The binder covers a surface of BrxF, a P-loop-containing protein of the BREX-3 system from Chloroflexota, where helices present leucine and isoleucine side chains beside loops bearing histidines and glutamates.

Target sequence: MMKTLQDALRDRIEHAPQQYHRLIIVLNPNIQAIDFDIKDLVNQLGSGYINLGLELSQMLLDLTERQRALKLPQLVDQIINRFDGNSVLLDHIEILFEPELRQDPLRLLQGLSRNKIIIVMWNGLITKGYLTYAVPEHPEYRRYPIGDLNIISLLDYSN

Starting minibinder, 87 residues: MSEEEKERILEEIVEENFEEVLEELKEIGDRILAKILLYQFEYKLREAIKKILKEAGMSEEFSKELMNLIDEKFREVMERLYEIFAQ

Predicted structure:
Amino acid sequence: MMKTLQDALRDRIEHAPQQYHRLIIVLNPNIQAIDFDIKDLVNQLGSGYINLGLELSQMLLDLTERQRALKLPQLVDQIINRFDGNSVLLDHIEILFEPELRQDPLRLLQGLSRNKIIIVMWNGLITKGYLTYAVPEHPEYRRYPIGDLNIISLLDYSN
Amino acid sequence: MSEEEKERILEEIVEENFEEVLEELKEIGDRILAKILLYQFEYKLREAIKKILKEAGMSEEFSKELMNLIDEKFREVMERLYEIFAQ
């Protein structure tokens, strides 16, 4: 029986507390059009929805460049903890990859997922056993071994 | 005005707004500020378009399609800003 994306997410959320990092990566390779509303989908699962880029932009506006880099992890933590629920989806995470913010985005998200289930929309690719963001020539480029990362690819559910 | 003409006009409005914001943001010397302003711009545009779609009675199918276009254009502008600032 073919699972829906909602069923797959429900299963991953249910089992996430058994993992050290409770991070679920929803991979959207090649930025394909999504024919459903991800906010409504995760809300039906009891998860919060966060436009991380928007929330961070409002908090970063009046900070200096140095303050932005130093405070970013605690700002993301504050944003996530506004939600009382068991889990939250982070959308629009592109700002985390900005080199001047000096973050390792995957490690940041993993650290934050110790005590709350985090679902993240990741616009990137899996290539030869690595999860990537951007391309190698791009200063925002990141490459991570997929190892035991909890990844759901939208290619398996779209169209 | 026909439904198809309304749809085309709304799509053109979205595309033109993102083209215009790119031209403004690329002149900003603070790369993070430019991204901050782009996030705020996108939010305001999305909320305005949602209101227009509701008031015009546009179909749910087209409304989702137009929201996806906004997502696509946002990502394109973000990438273009990155390319511009990487020089």
């Amino acid at each position: 029986m073919m699972k829906t994306l909602q069923d797959a997410l429900r299963d991953r959320i249910e089992h996430a507390p058994q993992q050290y990092h409770r991070l679920i990566i929803v991979l959207n390779p090649n930025i394909q059009a999504i024919d459903f509303d991800i906010k409504d989908l995760v809300n039906q699962l009891g998860s919060g929805y966060i436009n991380l880029g928007l929330e961070l932009s409002q908090m970063l506006l009046d900070l200096t460049e140095r303050q932005r880099a130093l405070k970013l992890p605690q700002l993301v933590d504050q944003i996530i903890n506004r939600f009382d629920g068991n889990s939250v989806l982070l959308d629009h995470i592109e700002i985390l990859f900005e080199p001047e913010l000096r973050q390792d985005p995957l490690r940041l998200l993993q650290g934050l997922s110790r005590n709350k289930i985090i679902i993240v929309m990741w616009n990137g690719l899996i290539t030869k056993g690595y999860l990537t963001y951007a391309v190698p020539e791009h200063p925002e480029y990141r490459r991570y071994p997929i190892g035991d990362l909890n990844i759901i690819s939208l290619l398996d559910y779209s169209n | 005005m026909s439904e198809e003409e309304k749809e085309r006009i709304l799509e053109e409005i979205v595309e033109e707004n993102f083209e215009e914001v790119l031209e403004e943001l690329k002149e900003i010397g603070d790369r993070i500020l430019a991204k901050i302003l782009l996030y705020q711009f996108e939010y305001k545009l999305r909320e305005a378009i949602k209101k227009i779609l509701k008031e015009a009675g546009m179909s749910e199918e087209f409304s989702k399609e137009l929201m996806n276009l906004i997502d696509e254009k946002f990502r394109e502008v973000m990438e273009r800003l990155y390319e511009i600032f990487a020089q």

Structures and outcomes are computed, not measured: binding changes reflect how a structure prediction model rates each interface. Each variant is compared with the baseline, the best design so far.

## Variant 1: p.Tyr39Gly/p.Gln40Trp

In the binder's second helix, Tyr39 rests against target Gly53, Leu54 and His92, while Gln40 grazes target Leu54, Ser57, Gln58 and Leu61. Predicted binding is weaker, and no reliable pose emerges. Glycine removes a packing ring and favors helices poorly, while tryptophan may be too bulky; either could be responsible.

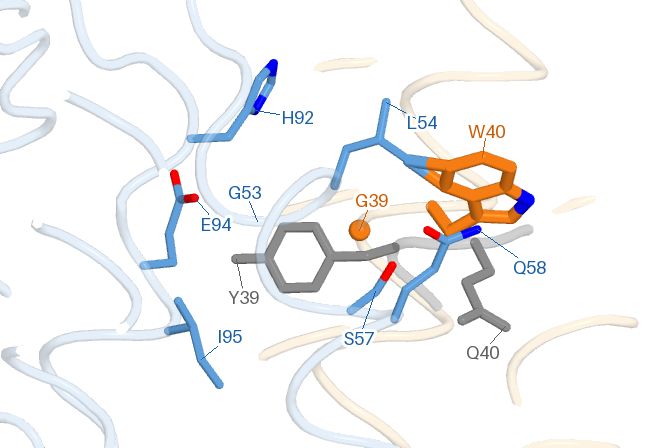
Binder p.Tyr39Gly/p.Gln40Trp near target Gly53, Leu54 and Ser57, with old side chains gray, new ones orange and target residues blue. In every panel, a dashed line is a polar contact in that particular model; the description keeps to bonds found in a majority of the models.

## Variant 2: p.Asp71Asn/p.Arg75Leu

In the binder's third helix, Asp71 has no persistent target contact and Arg75 only brushes target Asn123. The variant ranks about level with the baseline. The pose shifts, Asn71 grazes target Ile31, and Leu75 finds no lasting partner. Both positions seem peripheral here.

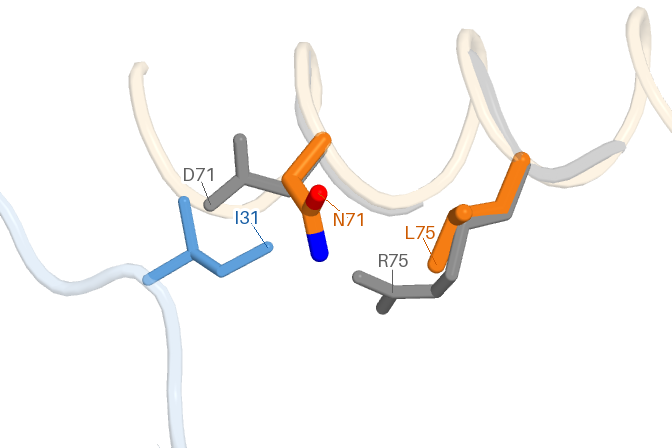
Binder p.Asp71Asn/p.Arg75Leu near target Ile31, with the old binder laid onto the new pose.

## Variant 3: p.Gln40Glu/p.Phe74Leu

Binder Gln40 skims the target helix around Leu54, and third-helix Phe74 lies against target His92. Computed binding is essentially unchanged. In a shifted pose, Glu40 meets target Leu54 while the smaller Leu74 loses His92, so gains and losses may cancel.

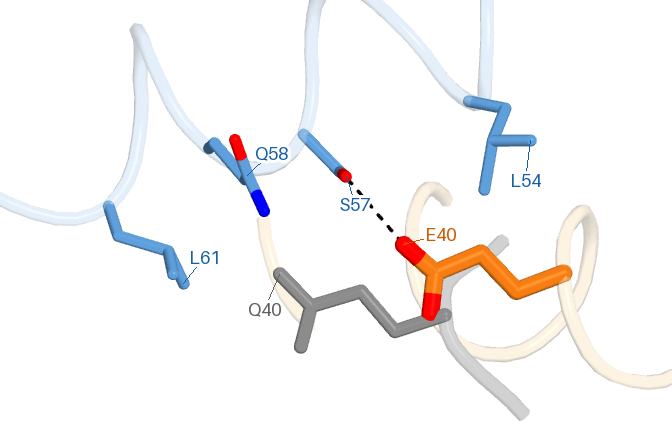
Binder p.Gln40Glu beside target Leu54, Ser57, Gln58 and Leu61.

## Variant 4: p.Ile36Met/p.Tyr43Val

On the binder's second helix, Ile36 sits against target Ser57, Leu60 and Leu61, and Tyr43 against target Leu54. Predicted affinity holds steady. Met36 and Val43 keep those same partners, suggesting that other hydrophobic side chains can serve at both positions.

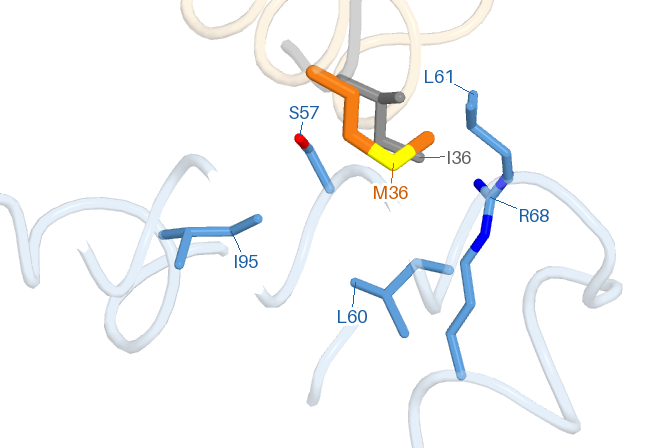
Binder p.Ile36Met near target Ser57, Leu60 and Leu61.

## Variant 5: p.Tyr39Phe/p.Glu42Asn

Binder Tyr39 contacts target Gly53, Leu54 and His92; Glu42, a turn further along, just reaches target Asn51. This pair scores about the same as the baseline. Phe39, lacking the hydroxyl, settles against target Gly53 and Ile95, while Asn42 makes no stable contact. The ring appears to trade one set of neighbors for another.

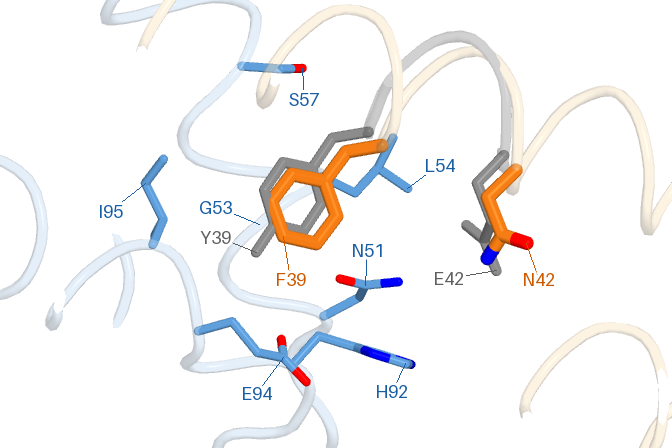
Binder p.Tyr39Phe/p.Glu42Asn near target Asn51, Gly53 and Ile95.

## Variant 6: p.Tyr39His/p.Tyr82Arg

Binder Tyr39 is replaced together with third-helix Tyr82, which lies on target loop residues His138 and Glu140. The ranking hardly moves. His39 contacts target Glu94, and Arg82 forms salt bridges with target Glu98 and Glu140. However, binder Arg31 loses its bridge to Glu98 and binder Lys35 its bridge to Glu140, so the new charge may simply displace existing pairings.

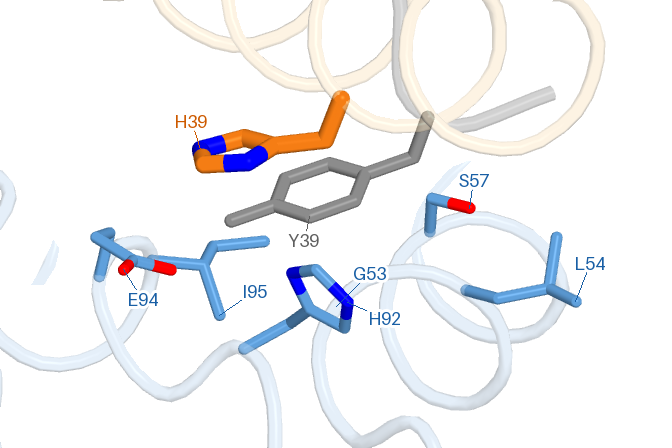
Binder p.Tyr39His near target Gly53, His92 and Glu94.

## Variant 7: p.Ile32Arg/p.Glu79Asp

Early in the binder's second helix, Ile32 nestles among target Arg68, Glu98, Glu100 and Leu101; third-helix Glu79 has no regular partner. Computed binding goes down, and the binder cannot be placed with confidence. Despite the nearby glutamates, a long, charged arginine may fit poorly beside target Arg68 and Leu101, although Asp79 could also contribute.

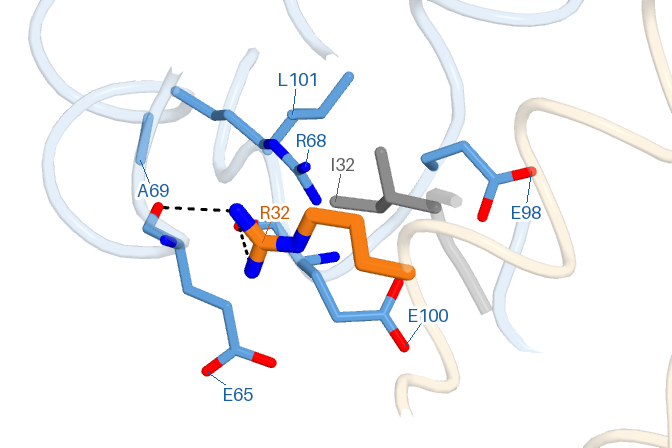
Binder p.Ile32Arg among target Arg68, Glu98, Glu100 and Leu101.

## Variant 8: p.Tyr39Phe/p.Asp71Asn

Binder Tyr39 still touches target Gly53, Leu54 and His92, and Asp71 has no lasting contact. Predicted affinity increases, and this becomes the baseline. Phe39 again meets target Gly53 and Ile95, Asn71 stays unengaged, and binder Arg75 gains contact with target Asn30. Each substitution appeared earlier in a neutral pair, so neither can take sole credit, and the contacts do not clearly explain the gain.

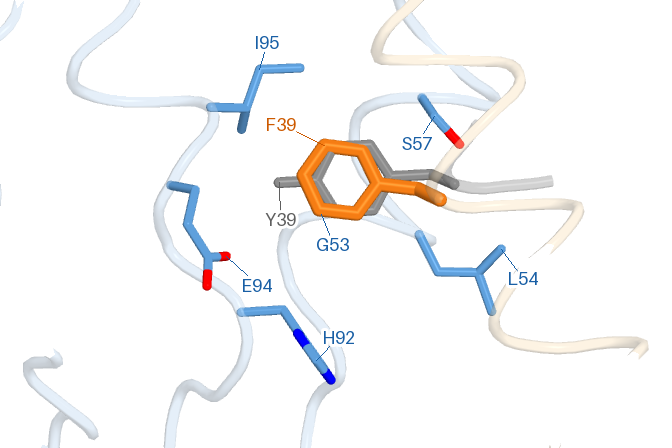
Binder p.Tyr39Phe near target Gly53, Leu54 and Ile95.

## Variant 9: p.Lys35Glu/p.Tyr82Gln

Lys35, in the binder's second helix, forms salt bridges with target Glu98 and Glu140, while binder Tyr82 now covers target His138 and Pro139. Predicted binding is about as strong as before. Glu35 sits against the like-charged Glu98, and Gln82 contacts Glu140. The pose shifts and binder Arg31 exchanges target Glu100 for Glu140, perhaps cushioning the charge reversal.

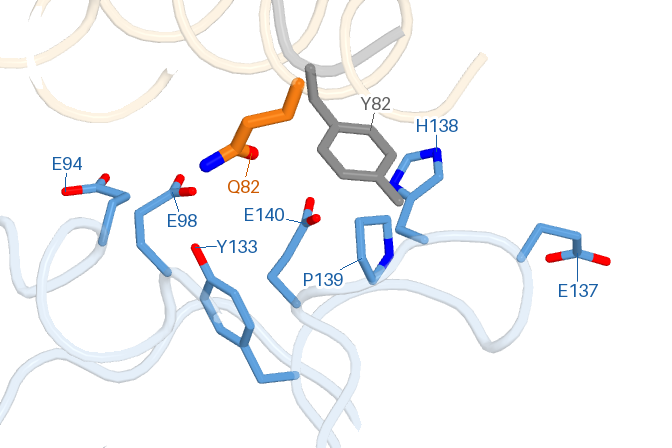
Binder p.Tyr82Gln near target His138, Pro139 and Glu140.

## Variant 10: p.Ile32Val/p.Ile36Phe

Binder Ile32 contacts target Arg68, Glu98, Glu100 and Leu101; one turn away, Ile36 contacts target Ser57, Leu60 and Leu61. The variant scores far above the baseline and replaces it. Val32 keeps only the glutamates, whereas Phe36 retains its predecessor's partners and adds target Arg68 and Ile95. Binder Leu33 also reaches target Leu61. The ring plausibly fills this largely hydrophobic site better, with valine making room, but the substitutions are not tested separately.

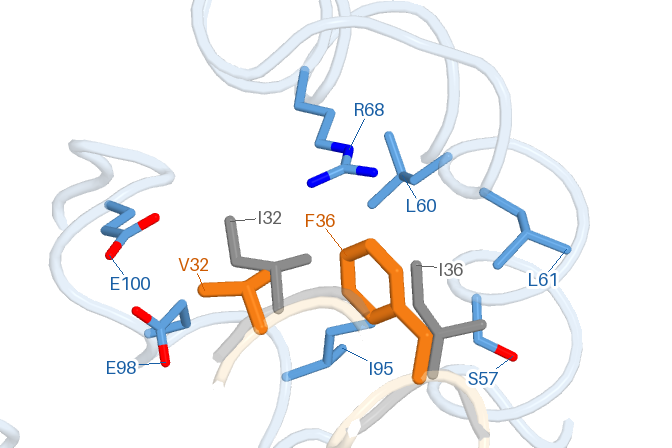
Binder p.Ile32Val/p.Ile36Phe near target Leu60, Leu61, Arg68, Ile95 and Glu98.

## Variant 11: p.Gln40Ile/p.Lys64Arg

Binder Gln40 now leans on target Leu54 and Gln58. Third-helix Lys64 touches target Asp35 and hydrogen-bonds to its backbone. Computed binding goes up sharply, and both substitutions are carried forward. Ile40 spans target Leu54, Ser57, Gln58 and Leu61, Arg64 lies against target Phe36, and binder Leu37 joins the contact with Leu61. A nonpolar side chain probably suits these leucines better than an amide, though Arg64 may share the credit.

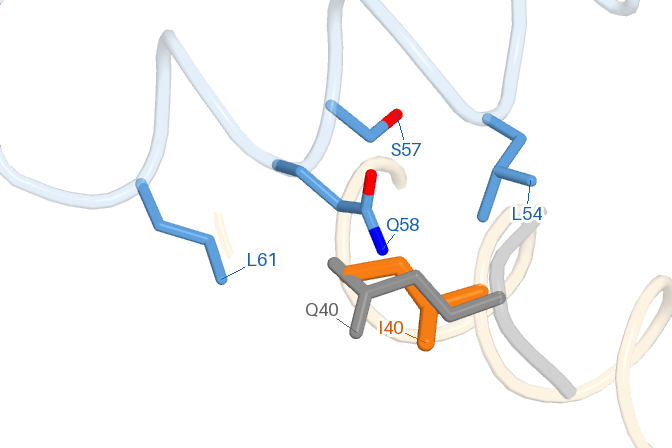
Binder p.Gln40Ile against target Leu54, Ser57, Gln58 and Leu61.

## Variant 12: p.Leu33Asp/p.Glu47Gln

In the binder's second helix, Leu33 touches target Leu61, and Glu47 has no consistent partner. Predicted affinity decreases greatly. Asp33 stays beside Leu61 and forms a salt bridge with target Arg68, while Gln47 remains unengaged. The pose shifts, separating binder Ile40 from target Leu61 and breaking a hydrogen bond between binder Glu79 and target His138. These losses may matter, but their cause is unclear.

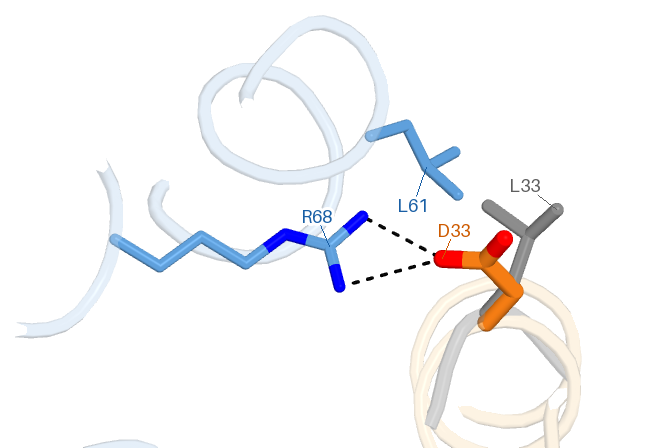
Binder p.Leu33Asp near target Leu61 and Arg68.

## Variant 13: p.Phe36Asn/p.Tyr43Ile

Binder Phe36 fills the space among target Ser57, Leu60, Leu61, Arg68 and Ile95, and Tyr43 rests on target Leu54. This variant ranks far lower and yields no dependable pose. Since position 43 accepted valine earlier, the likelier cause is the small, polar asparagine in a site previously held by hydrophobic residues.

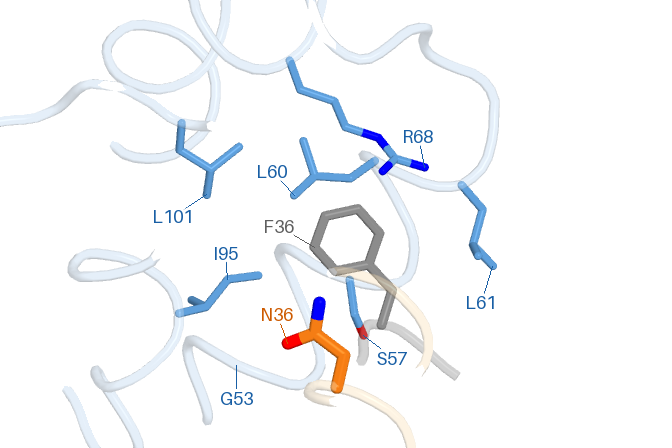
Binder p.Phe36Asn near target Leu60, Leu61, Arg68 and Ile95.

## Variant 14: p.Glu23Gln/p.Glu72Ala

Neither Glu23, in the binder's first helix, nor Glu72, in its third, stays in contact with the target. Computed binding shows no real change. The replacements are equally unengaged, so these charges appear dispensable.

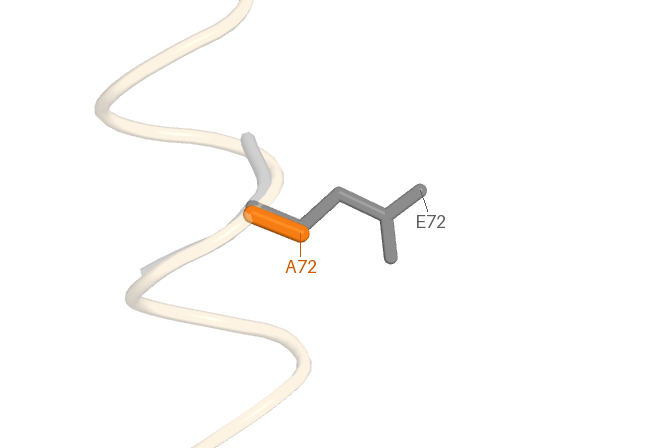
Binder p.Glu72Ala, with no target residue close enough to be drawn.

## Variant 15: p.Leu33Asp/p.Tyr43Glu

Binder Leu33 contacts target Leu61, and binder Tyr43 contacts target Leu54. The pair scores on a par with the baseline. Asp33 again bridges to target Arg68, and binder Ile40 again loses Leu61. Glu43 keeps Leu54 and hydrogen-bonds to target Asn51, while binder Lys50 pairs with target Asp37. Asp33 therefore does not always bring the drop seen in variant 12: either these new bonds compensate, or Gln47 contributed there.

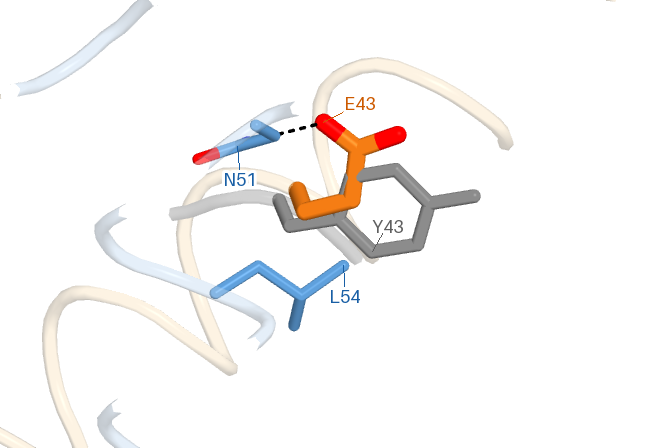
Binder p.Tyr43Glu near target Asn51 and Leu54.

## What the target wants

The best design is variant 11, which ranks far higher than the start and has a confidently predicted interface. It carries p.Ile32Val/p.Ile36Phe/p.Tyr39Phe/p.Gln40Ile/p.Lys64Arg/p.Asp71Asn.

Final sequence: MSEEEKERILEEIVEENFEEVLEELKEIGDRVLAKFLLFIFEYKLREAIKKILKEAGMSEEFSRELMNLINEKFREVMERLYEIFAQ

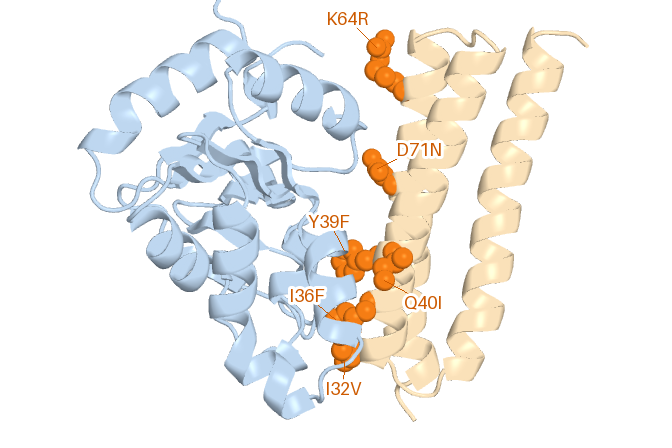
The final complex, with the target pale blue, the binder pale orange and side chains that differ from the start as orange spheres.

The predictions favor a hydrophobic face on the binder's second helix: a large ring at 36 reaching target Leu60, Leu61 and Ile95, a compact nonpolar residue at 32, phenylalanine at 39 over target Gly53, and isoleucine at 40 along target Leu54 and Leu61. Binder Leu33 and Leu37 extend that face.

Around it, binder Arg31 and Lys35 pair with the target's glutamates, and third-helix Arg64 and Tyr82 contact target Phe36 and the His138 loop. Binder positions 35, 43 and 82 look tolerant, and added salt bridges alone are no promise of stronger predicted binding.

Because every substitution came with a partner, the warnings are provisional. The predictions argue against arginine at binder position 32, a small polar residue at 36, and glycine at 39 combined with tryptophan at 40, and they suggest caution with aspartate at 33.